# Minibinder mutations against a DUF1993 domain-containing protein from *Aliidongia dinghuensis*

Target sequence: MSISLSQVAVPTFVQLLNSLTNLLDKAATHATAKQIDPAVLVNYRLAPDMFPLAQQIQIATNQAKGAIARLAGVEVPSYADTETTFDELKARIARTLDFVNAFTDDQIDGTEEREIVLKREDKELRLTGQNYLLHLVFPHFYFHVATTYAILRHAGVDLGKRDFLGQIPGVTL

Starting binder sequence: MNYEKFSKEERLAIIKELEKKSEASPYASQLVFHILEAQDLKSLSEEQLLSVIRQAEFIIKHA

Co-folded model of the target and the binder:
């Protein structure tokens, strides 16, 4: 049978948002063990012109939240991008998971051809629900989750590919 | 440029100017649109706004 937008979107976001929480747990443990100020890691970045850890996570959660809301045809809830601690970032991820999991398949499915309009000031970007999810949201979401992993791995946190992938849907380990 | 001396309000104004400057290239305009749309700019700290400025400048320079 065909794959629906809900079957693609929700499991993808849930899998990697859960992985983000685990990455942050390991980062917090690492900071304690090495007597590193957690704020150093929260503000860590791969390059001077790249976003620090906190912003990577804020953007990743905003992509998941925005995608589900727009595909379901509801207003995107506003989360202030103010987190400065591991606990605050984990709370944001949990809030995003709660939001994503609150939607039924019927609220999301059937929106493949729906026009999604992204508005900013007097500018608009328009694309179908399918192109929005697969070709805008997923690349951005994966980029920021992977960059979060890379920042922490670069900072010396003991992470491997398994920590990034997390619990693969349908696979018991 | 040393953006560290600019206030939050000045950094927001610079971001608006960079968004306008990005319109010279459809590619840069779309990418700057995305990074600005993905965040609640008014809630960002001064340091986070600086990161947005640097990213927008990078996009415009490489368009």
């Amino acid at each position: 049978m065909s794959i629906s937008l809900s079957q693609v979107a929700v499991p993808t976001f849930v899998q990697l948002l859960n992985s983000l929480t685990n990455l942050l747990d390991k980062a917090a443990t690492h900071a304690t063990a090495k007597q590193i100020d957690p704020a150093v890691l929260v503000n860590y970045r791969l390059a001077p012109d790249m976003f620090p850890l906190a912003q990577q996570i804020q953007i990743a959660t905003n992509q998941a939240k925005g995608a589900i809301a727009r595909l379901a045809g509801v207003e995107v809830p506003s989360y202030a991008d103010t987190e400065t601690t591991f606990d605050e970032l984990k709370a944001r991820i949990a809030r995003t998971l709660d939001f994503v999991n609150a939607f039924t398949d019927d609220q999301i499915d059937g929106t493949e051809e729906r026009e999604i309009v992204l508005k900013r000031e007097d500018k608009e970007l328009r694309l179908t629900g399918q192109n929005y999810l697969l070709h805008l949201v997923f690349p951005h979401f994966y980029f920021h989750v992977a960059t979060t992993y890379a920042i922490l791995r670069h900072a010396g946190v003991d992470l491997g590919k398994r920590d990034f992938l997390g619990q693969i849907p349908g696979v018991t380990l | 440029m040393n953006y560290e001396k600019f206030s939050k309000e000045e950094r927001l104004a610079i971001i608006k100017e960079l968004e306008k400057k990005s319109e010279a290239s459809p590619y840069a305009s779309q990418l700057v649109f995305h990074i600005l749309e993905a965040q609640d700019l008014k809630s960002l700290s001064e340091e986070q706004l600086l990161s947005v400025i640097r990213q927008a400048e990078f996009i415009i320079k490489h368009a």

All structures and binding effects described here were predicted by computation, and none was measured.

## Step 1: E19->R

With E19->R in binder helix 1, predicted affinity fell sharply, and the starting design remained the incumbent. E19 had rested against target R120 and formed a salt bridge with it, whereas the variant could not be placed reliably. Reversing the charge probably turned that attraction into repulsion.

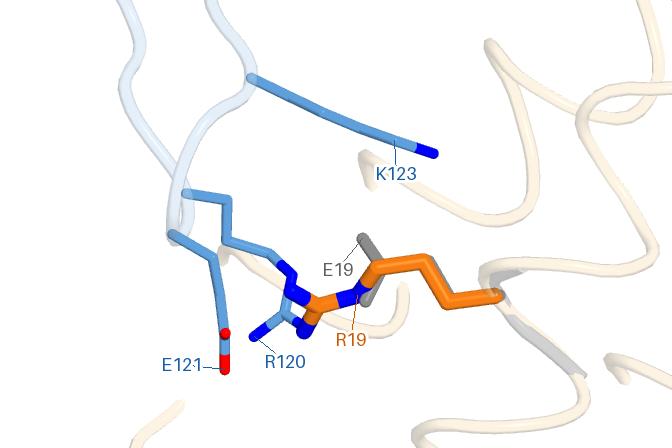
E19->R overlaid on the earlier pose near target R120, E121 and K123, with the old side chain gray, the new one orange and target residues blue. The close-ups each come from a single predicted structure, whose polar contacts are dashed; only those that persist from model to model count as bonds in the text.

## Step 2: A38->L and Q39->M

The modelled interface deteriorated severely with A38->L in helix 2 and Q39->M in the following loop, and both were discarded. A38 had made a backbone hydrogen bond to target N62, while Q39 hydrogen-bonded to target Q55 and touched I59. No dependable binding mode emerged. Leucine may have crowded a close backbone approach, and methionine lacks glutamine's hydrogen-bonding amide.

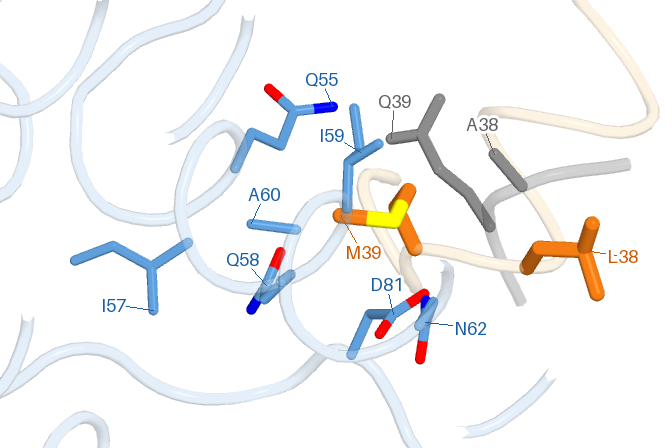
A38->L and Q39->M overlaid on the earlier pose near target Q55, I59 and N62.

## Step 3: F33->L and R54->K

F33->L in helix 2, combined with R54->K in helix 3, was predicted to be very harmful and was dropped. F33 had lain across target L118, K119, R120, K123 and L125, and R54 against target D49. The variant's placement was uncertain. Leucine may cover that strand surface less well than an aromatic ring, although the lysine could also have contributed.

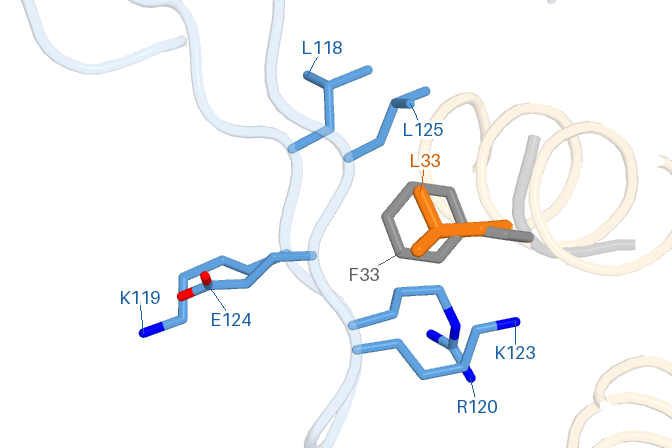
F33->L beside target L118, K119, R120, K123 and L125.

## Step 4: Q48->H

Predicted affinity rose with Q48->H in helix 3, and this variant became the incumbent. Histidine preserved both the backbone hydrogen bond and the packing with target Q55, but lost glutamine's hydrogen bond to target Q58. That bond was evidently dispensable, though the contacts did not explain the gain.

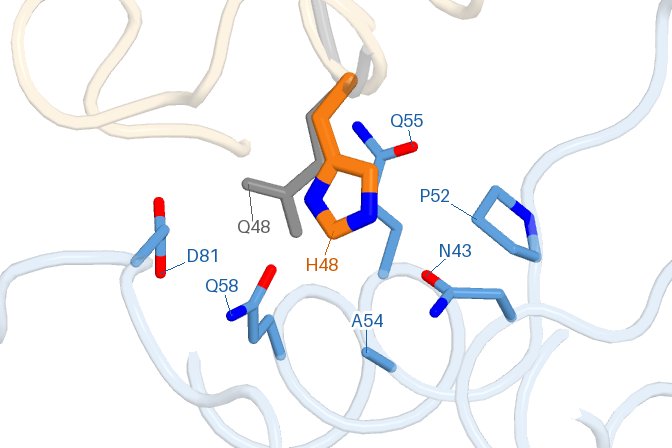
Q48->H beside target Q55 and Q58.

## Step 5: S29->N and D40->E

S29->N in helix 2 and D40->E in the loop left predicted affinity about level, so the incumbent stood. S29 had hydrogen-bonded to target K123, which asparagine only grazed. E40 kept the backbone bond to target D81, touched S78, and added hydrogen bonds to S78 and the Y79 backbone. Binder E19 replaced E23 in packing against K123, and binder A38 reached target I59. Gains and losses may have cancelled.

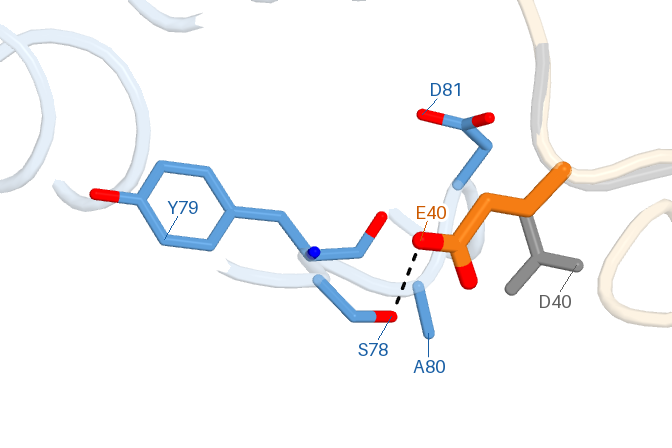
D40->E beside target S78, Y79, A80 and D81.

## Step 6: S43->H and S51->V

Together, S43->H in the loop and S51->V in helix 3 were expected to hurt badly, and neither was kept. S43 had touched target A80 and hydrogen-bonded to the D81 backbone. S51 had hydrogen-bonded to target R45 and Q55 while contacting F51. The model found no convincing arrangement, plausibly because both small, bond-forming hydroxyl side chains gave way to bulkier ones.

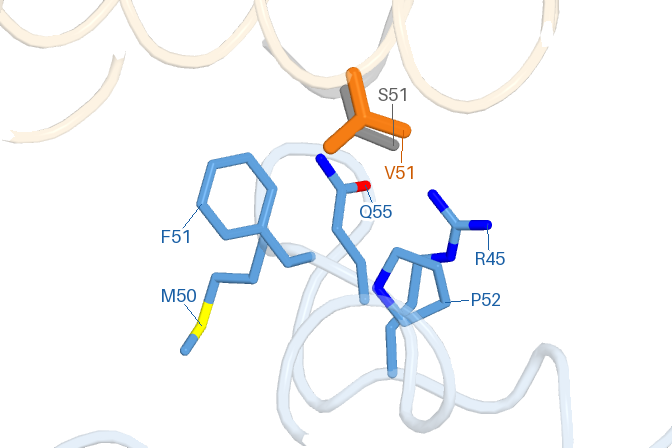
S51->V beside target R45, F51 and Q55.

## Step 7: E37->P and D40->N

E37->P in helix 2 with D40->N in the loop caused a steep fall in predicted affinity, and the pair was rejected. E37 had formed a salt bridge with target R70, and D40 a backbone bond with target D81. The variant's position was unresolved. Proline was the likelier cause, since it removes the charge and tends to disrupt helices.

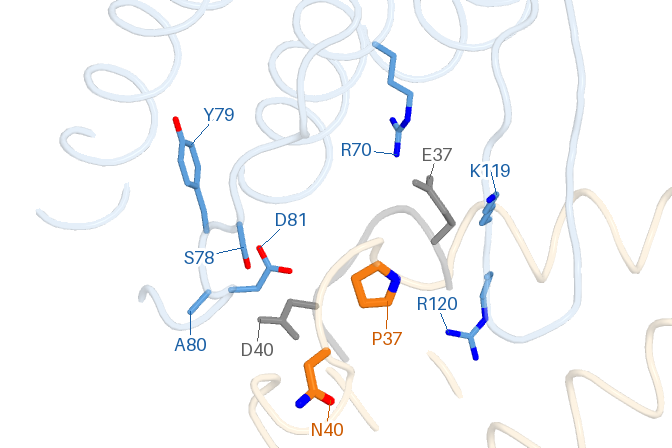
E37->P and D40->N overlaid on the earlier pose near target R70, S78 and D81.

## Step 8: F33->E and L36->I

The helix 2 mutations F33->E and L36->I were predicted to be strongly harmful, leaving the incumbent in place. F33 had covered the target strand surface around L118 and L125, with L36 against target R120. No reliable complex was obtained. Despite the basic residues nearby, glutamate probably could not replace the ring's nonpolar packing, and isoleucine may have added to the loss.

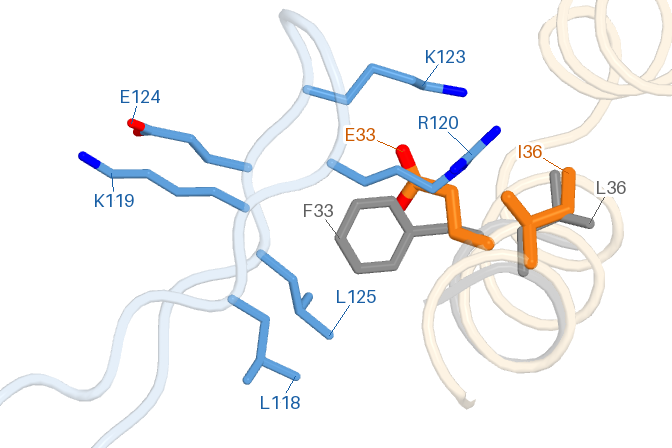
F33->E and L36->I overlaid on the earlier pose near target L118, R120, K123 and L125.

## Step 9: S43->F and R54->Q

With S43->F in the loop and R54->Q in helix 3, the modelled interface deteriorated greatly, and both were set aside. F43 still touched target A80 but lost serine's hydrogen bond to the D81 backbone. Q54 left target D49 and only brushed R45 and P48. Binder D40 gained a hydrogen bond to target S78, and binder L44 a contact with D81. Losing the hydroxyl, the positive charge near D49, or both apparently outweighed these additions.

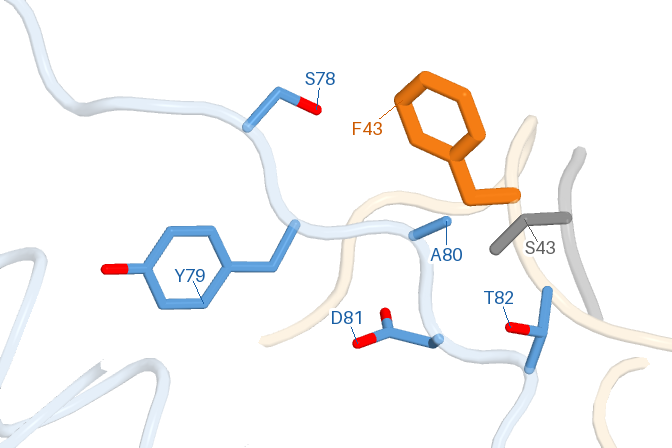
S43->F beside target A80 and D81.

## Step 10: L36->Q

On its own, L36->Q in helix 2 lowered predicted affinity markedly and was not retained. Glutamine maintained the contact with target R120 and added a hydrogen bond to it, while binder L44 gained contact with target D81. However, binder E19 no longer packed against R120. Leucine's nonpolar fit against the arginine seemed to matter more than an extra polar bond.

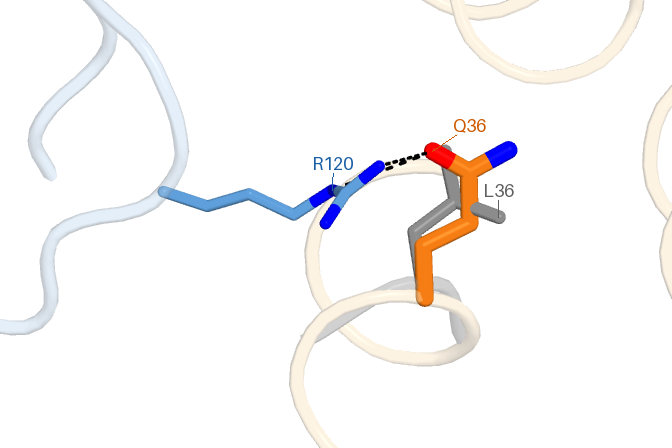
L36->Q beside target R120.

## Step 11: E37->L and S51->F

E37->L in helix 2 and S51->F in helix 3 were jointly expected to hurt severely, and the incumbent was unchanged. The variant had no well-defined placement. Leucine cannot reproduce E37's salt bridge with target R70, nor phenylalanine S51's hydrogen bonds to target R45 and Q55. Either loss, or crowding near target F51, could have been responsible.

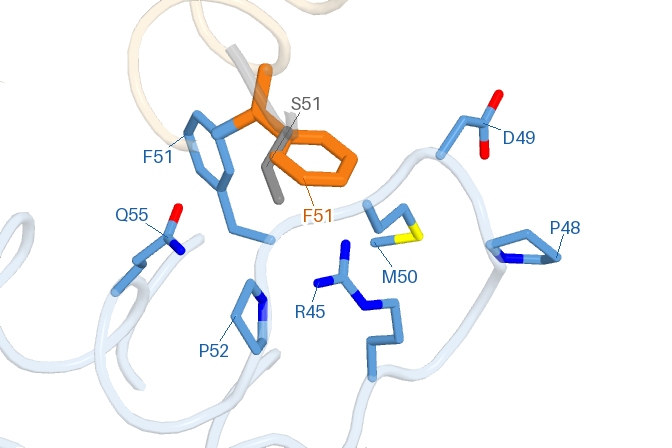
S51->F beside target R45, F51 and Q55.

## Step 12: F33->W and L36->I

Predicted affinity fell with F33->W and L36->I in helix 2, so neither was adopted. Tryptophan kept phenylalanine's contacts and extended to target E124, while isoleucine still met target R120. Binder I35 and A38 gained contacts with target F51 and I59, respectively, but binder E19 came close to the like-charged target E121. That repulsion, or a poorer fit of either new side chain, may have offset the wider coverage.

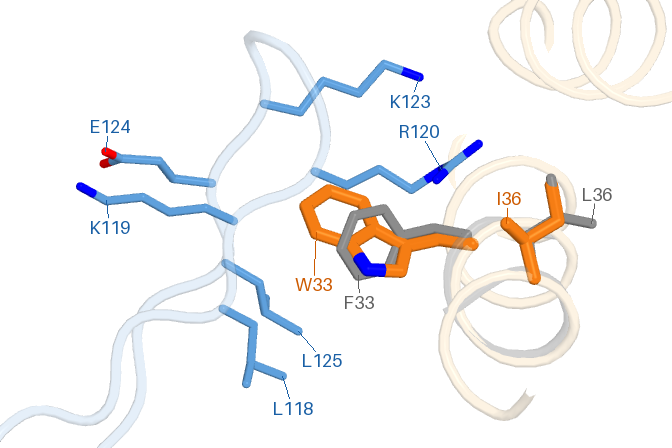
F33->W and L36->I beside target L118, R120, E124 and L125.

## Step 13: S29->E and D40->N

The modelled interface improved with S29->E in helix 2 and D40->N in the loop, and both entered the incumbent. E29 formed a salt bridge with target K123 in place of serine's hydrogen bond, and binder E19 gained packing against that lysine. N40 retained the backbone bond to target D81 and added hydrogen bonds to S78 and the Y79 backbone. Similar bonds had brought no net gain in step 5, so the salt bridge or the removal of negative charge near D81 may have made the difference.

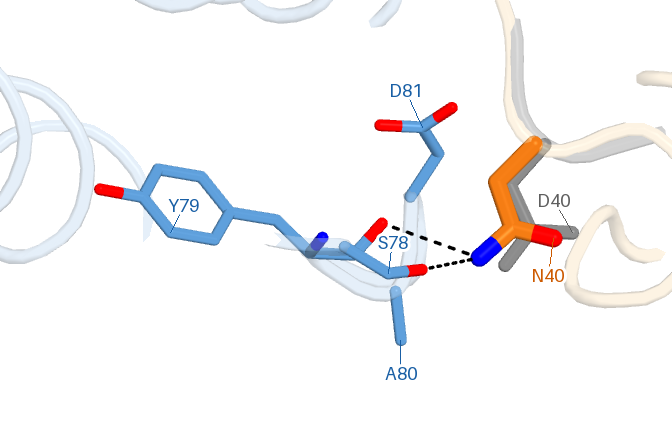
D40->N beside target S78, Y79 and D81.

## Step 14: H34->I and E47->D

H34->I in helix 2 with E47->D in helix 3 was predicted to be helpful, and both were carried forward. Isoleucine kept histidine's contact with target L136 but not with H140, and neither acid at position 47 engaged the target consistently. Binder Q55 gained a hydrogen bond to the target D49 backbone, while binder F58 lost contact with D49. An aliphatic neighbor may suit L136 better, but neither mutation was tested alone.

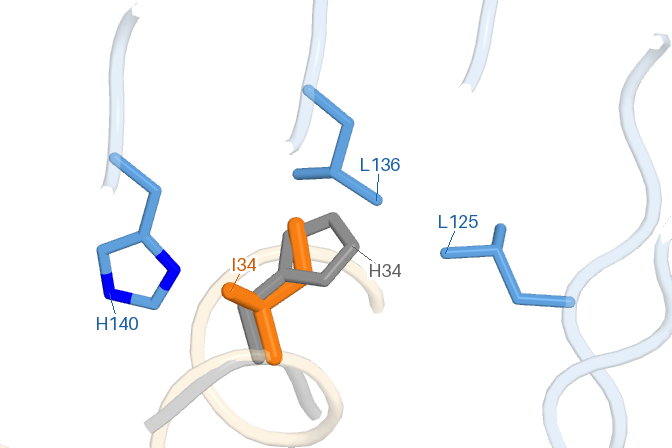
H34->I beside target L125, L136 and H140.

## Step 15: I35->Y and A38->I

I35->Y and A38->I, both in helix 2, sharply reduced predicted affinity and were discarded. I35 had only skimmed target F51, and A38 had made its backbone bond to target N62. The variant could not be positioned with confidence. As in step 2, enlarging residue 38 may have obstructed a close approach, though the tyrosine could equally have done so.

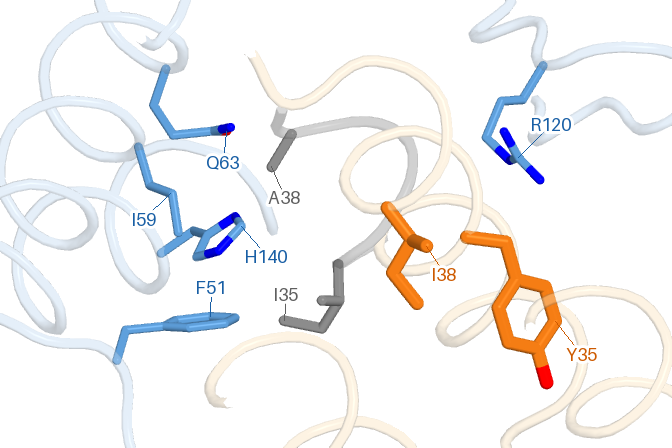
I35->Y and A38->I overlaid on the earlier pose near target F51, I59 and Q63.

## Step 16: I34->F and L44->H

The modelled interface deteriorated heavily with I34->F in helix 2 and L44->H in the loop, and the incumbent stayed. I34 had rested against target L136, whereas L44 made only glancing contact with target Q55, Q58 and D81. No trustworthy binding mode resulted. Phenylalanine may have been too large for the site, or histidine may have unsettled the loop.

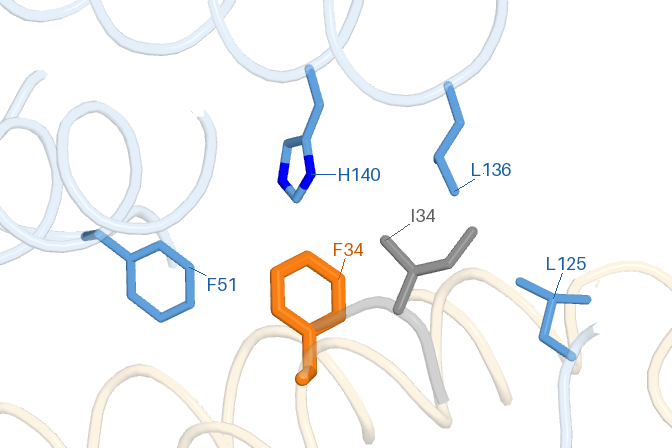
I34->F and L44->H overlaid on the earlier pose near target L125, L136 and H140.

## Final design and target preferences

The best design came from step 14 and carried S29->E, H34->I, D40->N, E47->D and Q48->H. Its interface was modelled with confidence, and its predicted affinity was far above that of the starting design.

Final binder sequence: MNYEKFSKEERLAIIKELEKKSEASPYAEQLVFIILEAQNLKSLSEDHLLSVIRQAEFIIKHA

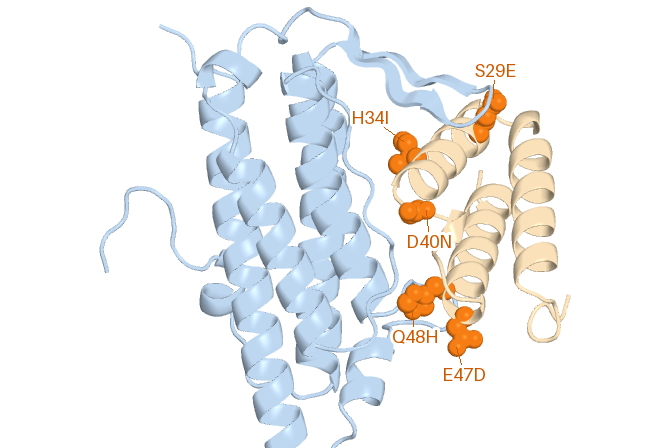
The final complex, with the target pale blue, the binder pale orange and the side chains that differ from the start as orange spheres.

The predictions favored acidic binder residues facing the target's basic ones: E19 at R120, E23 and E29 at K123, and E37 at R70. They also favored well-fitted nonpolar side chains, with F33 across the target strands from L118 to L125, L36 against R120 and I34 against L136.

Elsewhere, the preferred designs had a small A38 near target N62 and hydrogen-bonding side chains in the binder loop: Q39 toward target Q55, and N40 and S43 along target S78 to D81. In helix 3, binder H48 met target Q55, and S51 hydrogen-bonded to target R45 and Q55. Binder V52 and Q55 lay against target F51, with R54 beside target D49.

The predictions argued most directly against a positive charge at binder position 19 and a polar glutamine at 36. Paired mutations gave less certain warnings against replacing F33, E37 or R54, placing an aromatic ring as large as phenylalanine at 34, and enlarging A38, S43 or S51. Additional contacts alone did not guarantee higher predicted affinity.